The binder covers a mostly nonpolar patch on the target, a heme-binding protein from Actinomycetes, where phenylalanines on a helix meet a loop rich in proline and phenylalanine. Polar and charged residues lie around its edge. The binder is a 68-residue minibinder. All structures and binding outcomes described here were computed with a model, and none was measured.

Target sequence: MTEQQKYKVVKKFTDFEIRDYEPCLIAEVSVDGSMNQAGSYGFRPLFNYISQNNISMTAPVIQIPVKSDQWKISFVMPSGSDVSSLPISKNSDVEIKQIPQGFYACLKFSGNYSEAKLDKNLKLLKGALIRESIKEIGGENNWRSARFDPPFKPSFLKRNEIQIPVYWTS

Starting design: RAKLSDFSPEQRRRIKILQHSGNPNKLKEALARLLDSGRTADEIADVAGLDPESRAFLKDLAREYAAQ

Folding the sequences together gives this model.
Amino acid sequence: MTEQQKYKVVKKFTDFEIRDYEPCLIAEVSVDGSMNQAGSYGFRPLFNYISQNNISMTAPVIQIPVKSDQWKISFVMPSGSDVSSLPISKNSDVEIKQIPQGFYACLKFSGNYSEAKLDKNLKLLKGALIRESIKEIGGENNWRSARFDPPFKPSFLKRNEIQIPVYWTS
Amino acid sequence: RAKLSDFSPEQRRRIKILQHSGNPNKLKEALARLLDSGRTADEIADVAGLDPESRAFLKDLAREYAAQ
């Protein structure tokens, strides 16, 4: 059973939900390439890092656009991880970072992870946020994709999301 | 084209571990046992239903195992 980044659902809509994500630690790499290349390029050093250090895989794998052909790929560290107990390897560009608590609008989609599907679902989520008068935090490019399944699960069963940080008052 | 029905019960169990485990070392062991039993990485990827990105990663892991 794969641990997930911890959250509470604070509101459900027909097509998306608002989640209150707890603070967490991530292992992150910066990579150059297309959206699909970046996933593969970032996943490999992160997988090696957790394998070499006997760290369990979690969900999701996070992918964030930085600028044209630049991305950050992140693994969420298991809950209870401590910065002092997580190795820092000079043999890789993996950085350990803290992510603060935040509210995210999350829209699920399944199947192949592709640029076309990401673009479609990003537009759908942004339209839904306007419909519900929910304000995005940051600019137009402040979103992330999330892949929730282990790397070798059949592709058509894989669960993906677009996630956008939002302002939210309970 | 390899089919899951061509795999032995033990090989099928290893395919399921490969598809569902969240432990990197259990994934690597499942792959190693499948390779040792005579399956190729391409056969494994076919029956596991992997996309091209995941197939490439599986093949990288298989090459690492073979180089040990």

In the starting design, the binder's Leu27 and Phe57 lay against target Phe47 and Pro151, while Leu18, Leu50, Phe57, Leu58 and Leu61 gathered around target Phe152. Toward the edge, binder Glu53 paired with target Arg147, Asp60 with Arg44 and Asp51 with Lys158. The loop at binder Gly22 formed a backbone-to-backbone hydrogen bond with target Met57.

## Leu27→Phe

This change sat on the binder's second helix, facing the nonpolar patch. The variant scored below the starting design, which remained the best design so far. Leu27 had rested on target Phe47 and Pro151; Phe27 kept Phe47 but exchanged Pro151 for Phe152. Binder Leu61 lost its own contact with Phe152, so the bulkier ring may have disturbed a neighbor that was already well placed.

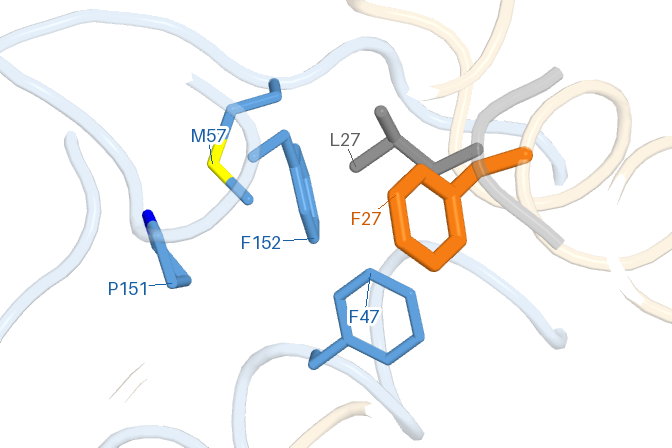
Leu27→Phe, with the old side chain in gray, the new one in orange and target residues Phe47, Met57, Pro151 and Phe152 in blue. In every panel, a dashed line is a polar contact in that particular model; a bond that most other predictions lack is treated as absent in the text.

## Leu18→Arg + Glu53→Gln

These changes fell on the first and fourth helices. Together they weakened the modelled interaction greatly, and the best design so far was unchanged. Leu18 had touched target Phe152, and Glu53 had bonded to the backbone of Ser40 and paired with Arg147. The variant's interface was not predicted reliably, so its new contacts cannot be read. Placing a charged arginine beside Phe152 probably hurt, but the two effects were not separated.

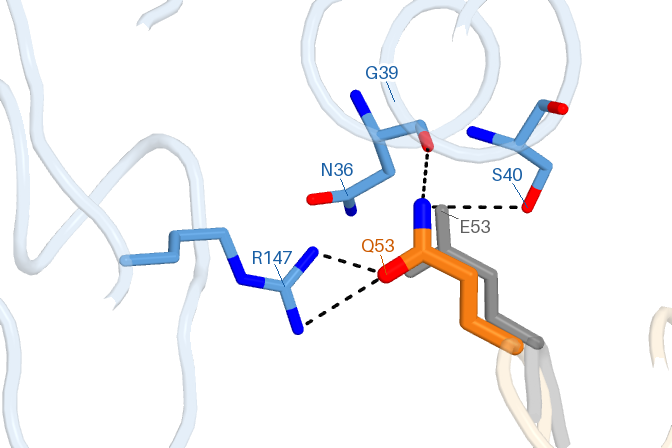
Glu53→Gln, shown with target residues Asn36, Gly39, Ser40 and Arg147.

## Gly22→Val

Residue 22 lies in the loop between the binder's first two helices. With this change the modelled interaction got stronger, and the variant became the best design so far. Gly22 had offered only its backbone, bonded to the backbone of target Met57. Val22 kept that bond and laid a side chain on target Thr2, while binder Leu27 gained contact with target Met57. The added nonpolar surface is a likely reason for the gain.

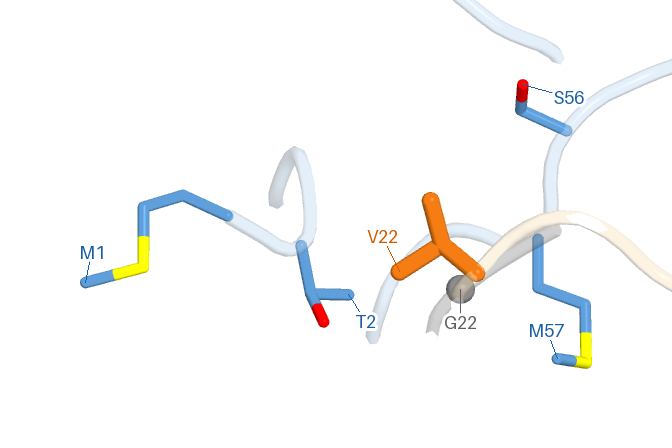
Gly22→Val, shown with target residues Met1, Thr2, Ser56 and Met57.

## Glu53→Asp

This change shortened an acidic side chain at the start of the fourth helix. Predicted affinity stayed about the same, and the Val22 design was retained. Glu53 had bonded to the backbone of target Ser40 and formed a salt bridge with Arg147. Asp53 lost both and made only slight contact with Asn36 and Ser40. Glu53's polar contacts may therefore have contributed little to the modelled binding.

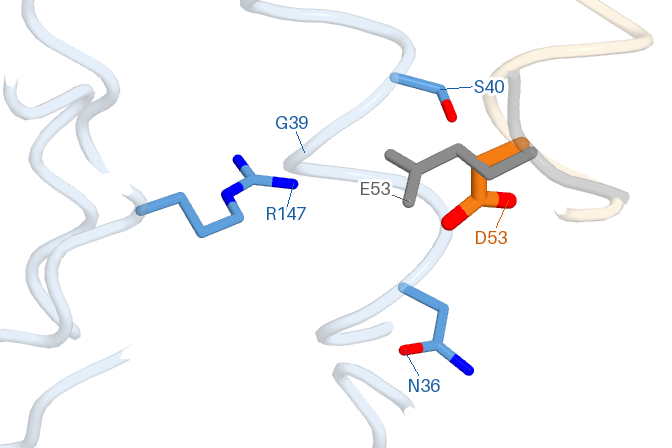
Glu53→Asp, shown with target residues Asn36, Gly39, Ser40 and Arg147.

## Leu27→Gln

Here the second-helix leucine became polar. The variant underperformed the best design so far in silico and was not carried forward. Leu27 had lain against target Phe47, Met57, Pro151 and Phe152. Gln27 kept only weak contact with Phe47, Met57 and Phe152, and binder Asn25 lost its hydrogen bond to target Ser51. A polar side chain is probably a poor match for such nonpolar surroundings.

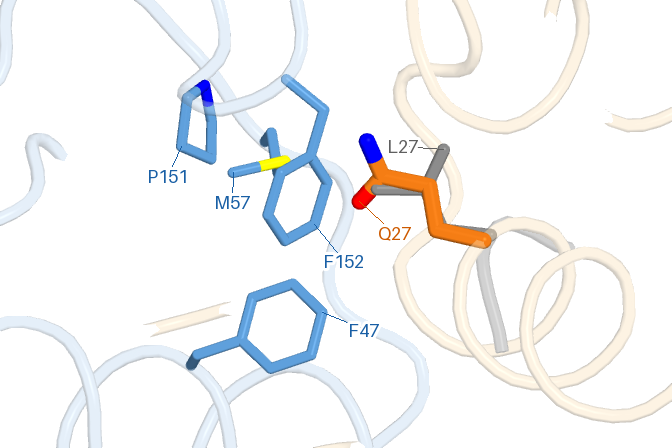
Leu27→Gln, shown with target residues Phe47, Met57, Pro151 and Phe152.

## Ala48→Glu + Glu53→Val

One change was on the short third helix, the other on the fourth. Predicted affinity decreased sharply, leaving the best design so far in place. Ala48 had sat lightly against target Phe152 and Pro154, while Glu53 had held the backbone of Ser40 and the charge of Arg147. No dependable interface was predicted for the variant. A new charge beside Phe152 and Pro154 may have been unfavorable, though the pair does not show which change mattered more.

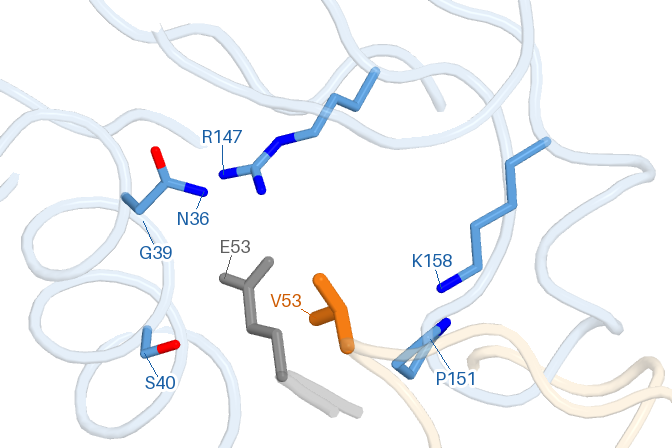
Glu53→Val, with the variant laid onto the earlier design's pose and target residues Asn36, Gly39, Ser40, Arg147, Pro151 and Lys158 shown.

## Lys28→Asp + Leu50→Gly

These changes reversed a charge on the second helix and removed a side chain from the loop before the fourth. The variant scored far below the best design so far, which was kept. Lys28 had covered part of target Phe47 and bonded to Ser51; Leu50 had rested on Phe152. The model gave no trustworthy new interface. Loss of Leu50's nonpolar side chain may have contributed, but the changes were not tested apart.

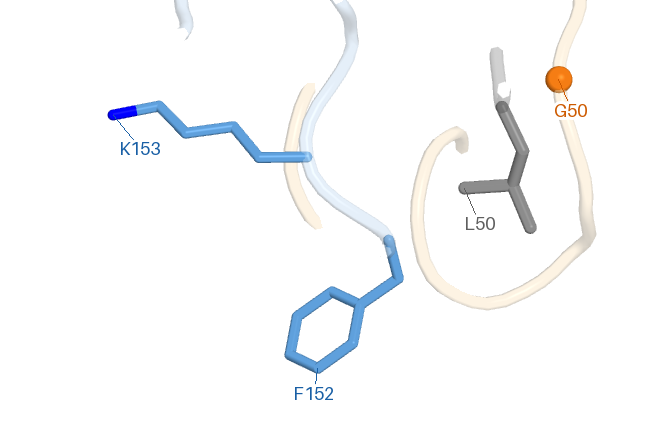
Leu50→Gly, shown with target residues Phe152 and Lys153.

## Val22→Trp + Phe57→Met

This pair enlarged the loop side chain at 22 and replaced an aromatic ring on the fourth helix. It outperformed the Val22 design in silico and became the best design so far. Val22 had touched only Thr2 with its side chain; Trp22 spread over target Thr2, Met57, Thr58, Ala59, Phe148, Asp149 and Pro150. Binder Met57 kept target Phe43 and Phe152, gave up Arg44, Phe47 and Pro151, and met Gly39 and Ser40. Binder Glu64 also gained a hydrogen bond to Asn48. Trp22's broad aromatic surface probably helped, but the separate effect of Met57 is unknown.

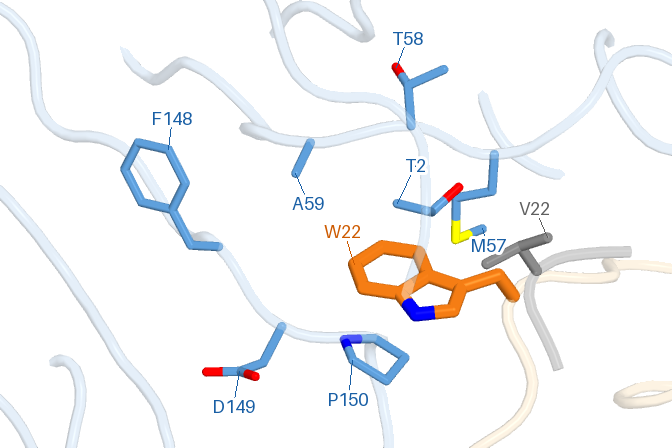
Val22→Trp, shown with target residues Thr2, Met57, Thr58, Ala59, Phe148, Asp149 and Pro150.

## Leu18→Ala + Leu58→Lys

Both changes replaced leucines that faced target Phe152. The modelled interaction became much weaker, and the Trp22 design remained the best. Ala18 and Lys58 each still touched Phe152, and Lys58 added a hydrogen bond to the backbone of Lys153. The binder shifted on the target, however, and contacts were lost between Leu27 and Phe47 and between Pro24 and Ile50. Less nonpolar surface around Phe152 is a plausible cause, with the two contributions unresolved.

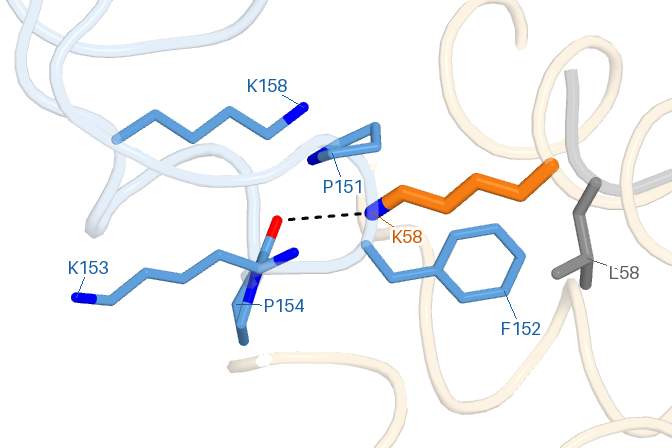
Leu58→Lys, with the old binder laid onto the new pose and target residues Phe152, Pro151, Lys153, Pro154 and Lys158 shown.

## Ser21→Trp + Ala56→Tyr

Two small residues, one in the first loop and one on the fourth helix, became large aromatics. The variant fell far below the best design so far and was set aside. Trp21 made no more of target Pro150 than Ser21 had, which was very little. Tyr56 rested on target Ser40 and Tyr41, where Ala56 had only grazed Ser40. Elsewhere, Leu27 lost Phe152 and binder Met57 lost Gly39. These modest shifts do not explain so large a drop.

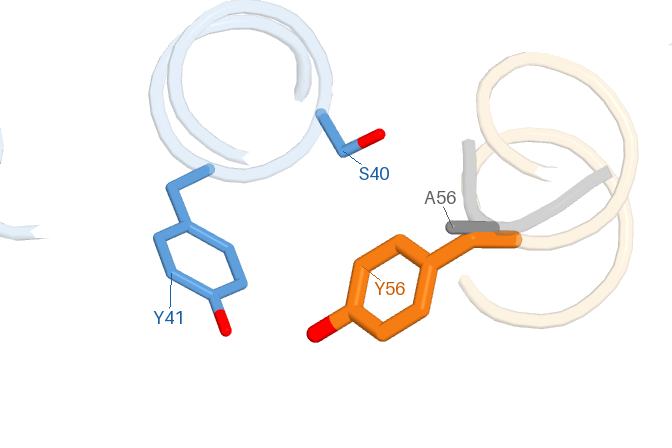
Ala56→Tyr, shown with target residues Ser40 and Tyr41.

## Glu53→Tyr + Leu61→Val

Both changes were on the fourth helix, one near its start and one deeper in the nonpolar patch. Predicted affinity increased, making this variant the best design so far. Glu53 had touched Gly39 and paired with Arg147. Tyr53 covered target Met35, Asn36, Gly39, Tyr113 and Arg147, with hydrogen bonds to Gln63 and Arg147. Val61 kept Phe43 and Phe47 but lost Phe152. Tyrosine's combination of aromatic surface and polar hydroxyl may suit this mixed edge, although Val61 was introduced at the same time.

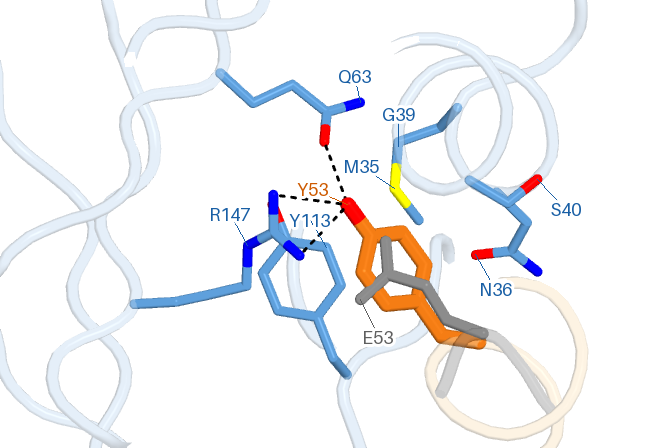
Glu53→Tyr, shown with target residues Met35, Asn36, Gly39, Ser40, Gln63, Tyr113 and Arg147.

## Tyr53→Trp + Ser54→Ile

These neighboring changes enlarged one aromatic and made a polar residue nonpolar. The variant scored far below the Tyr53 design, which was retained. Trp53 touched Gly39, Ser40, Phe43 and Arg147, but lost the hydrogen bonds to Gln63 and Arg147. Ile54 exchanged Ser54's hydrogen bond to Lys158 for contact with Pro151 and Phe152. The lost polar contacts may explain part of the decline; the share due to each change is unknown.

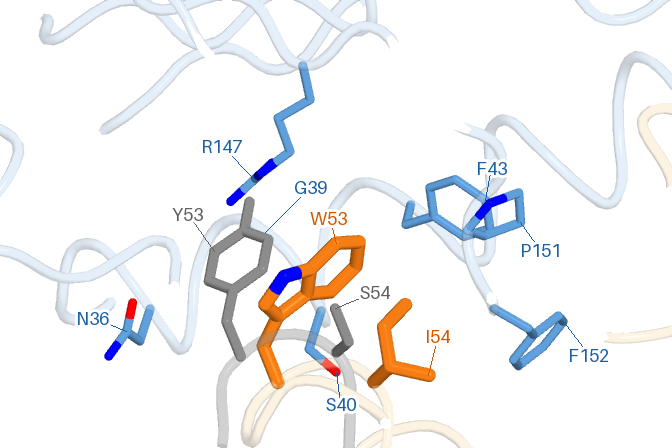
Tyr53→Trp and Ser54→Ile, shown with target residues Asn36, Gly39, Ser40, Phe43, Arg147, Pro151 and Phe152.

## Leu50→Tyr + Glu64→Ser

One change was in the loop before the fourth helix, the other near that helix's far end. In silico, the variant badly underperformed the best design so far, which stood. Tyr50 kept Phe152, touched Lys153 and bonded to the backbone of Phe152, but binder Leu18 lost its contact there. Ser64 gave up Glu64's salt bridge with Arg44 and hydrogen bond to Asn48. Losing that charge pairing may have mattered, though Tyr50's effect cannot be ruled out.

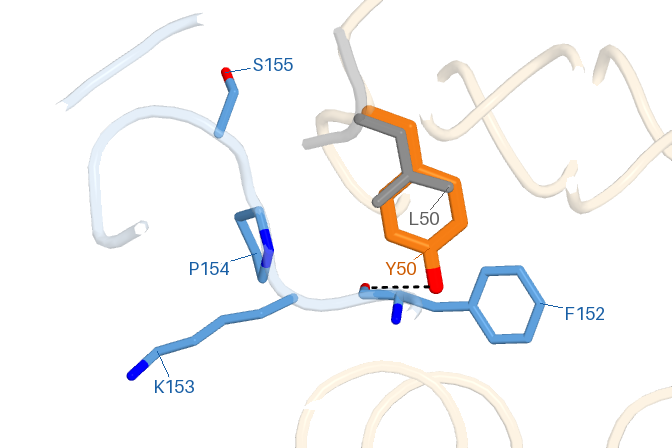
Leu50→Tyr, shown with target residues Phe152, Lys153, Pro154 and Ser155.

## Gln19→Phe + Glu64→Asn

This variant placed an aromatic on the first helix and removed the acid at position 64. Predicted affinity decreased greatly, and the Tyr53 design was kept. Gln19 had rested on target Pro154, while Glu64 had engaged Arg44 and Asn48. The new arrangement was too uncertain to interpret. Asparagine's lack of charge would remove the attraction to Arg44, but Phe19 may have been equally or more harmful.

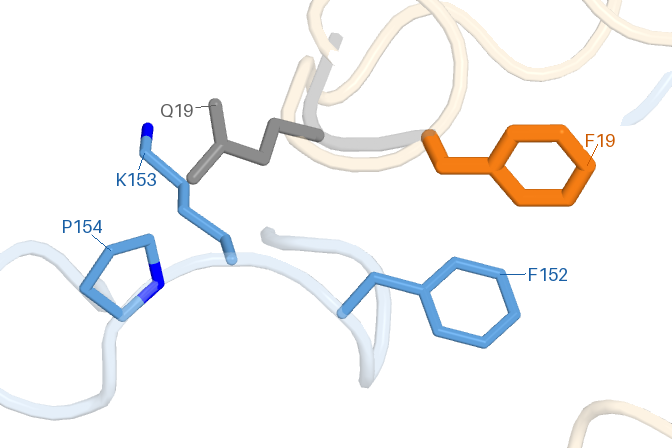
Gln19→Phe, shown with target residues Phe152, Lys153 and Pro154.

## Pro24→Trp + Ser54→Val

The first change was at the start of the second helix, the second on the fourth. The modelled interaction got weaker, so neither was adopted. Pro24 had covered target Phe47, Ile50 and Ser51; Trp24 kept Phe47 and reached Arg44 and Phe152. Val54 lost the hydrogen bond to Lys158 and met Phe152. Trp22 gained Phe47, Pro151 and the target's Val61, but Leu27 lost Phe47 and Pro151. The large Trp24 may have crowded its neighbors, with Val54's part unclear.

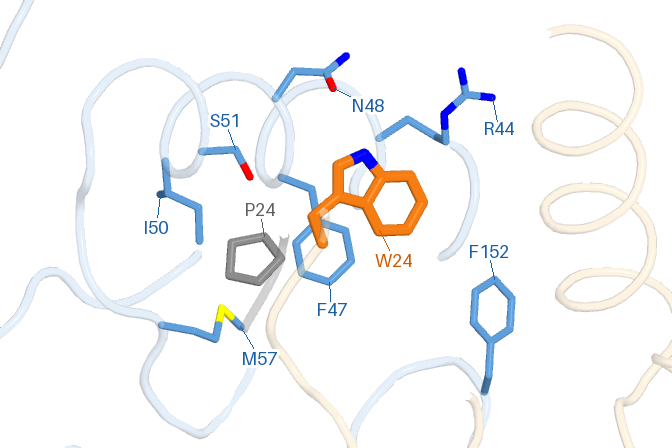
Pro24→Trp, shown with target residues Arg44, Phe47, Asn48, Ile50, Ser51, Met57 and Phe152.

## Leu50→Lys

This single change put a positive charge in the loop before the fourth helix. The variant scored far below the best design so far and was not carried forward. Leu50 had rested on target Phe152; Lys50 touched Pro154 instead. Binder Leu18 also lost Phe152, and Lys28 lost its hydrogen bond to Asn48. Replacing a nonpolar side chain with a charged one probably weakened the packing around Phe152.

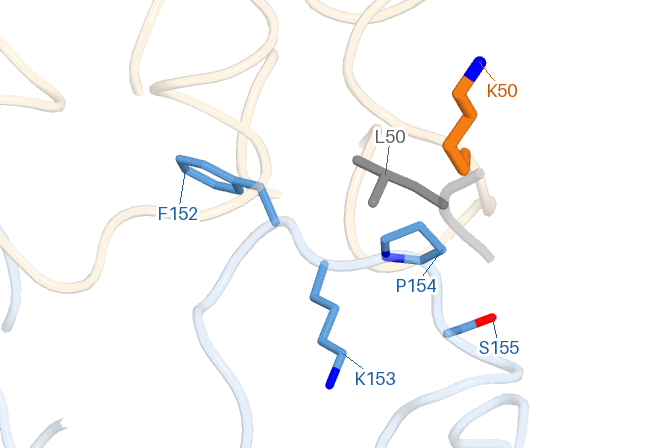
Leu50→Lys, shown with target residues Phe152, Lys153, Pro154 and Ser155.

## What the target wants from a binder

The best design overall was the variant that introduced Tyr53 and Val61 while retaining Trp22 and Met57. It was predicted to bind far better than the starting design.

Final design: RAKLSDFSPEQRRRIKILQHSWNPNKLKEALARLLDSGRTADEIADVAGLDPYSRAMLKDVAREYAAQ

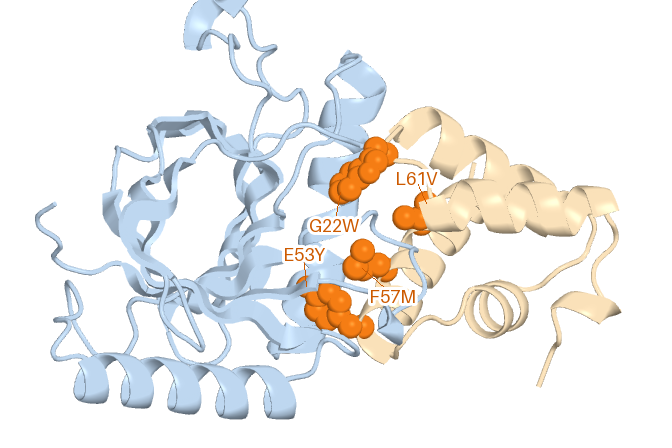
The whole final complex, with the target in pale blue, the binder in pale orange and the side chains that differ from the starting design as orange spheres.

The predictions favor a nonpolar center with selective polar contacts around it. At binder position 27, leucine suited target Phe47 and Pro151 better than phenylalanine or glutamine. At position 50, leucine against Phe152 was clearly preferred to lysine; glycine and tyrosine also appeared in much weaker variants, but alongside other changes. Leu18 and Leu58 touch the same phenylalanine and are best left nonpolar, though neither was tested alone.

Position 22 favors a side chain that can cover the neighboring loop. Valine helped by itself, and tryptophan accompanied a further gain when paired with Met57. At position 53, aspartate matched glutamate, whereas tyrosine came with an improvement that Val61 may have shared. Tryptophan there did poorly alongside Ile54, so aromatic size alone may not be enough.

At the edge, keeping Glu64 opposite Arg44 and Ser54 near Lys158 is a cautious choice, since every replacement of either came with another change. Charges placed against Phe152 are best avoided, as are large residues at positions 21, 24 and 56, though the evidence on those three comes only from paired changes.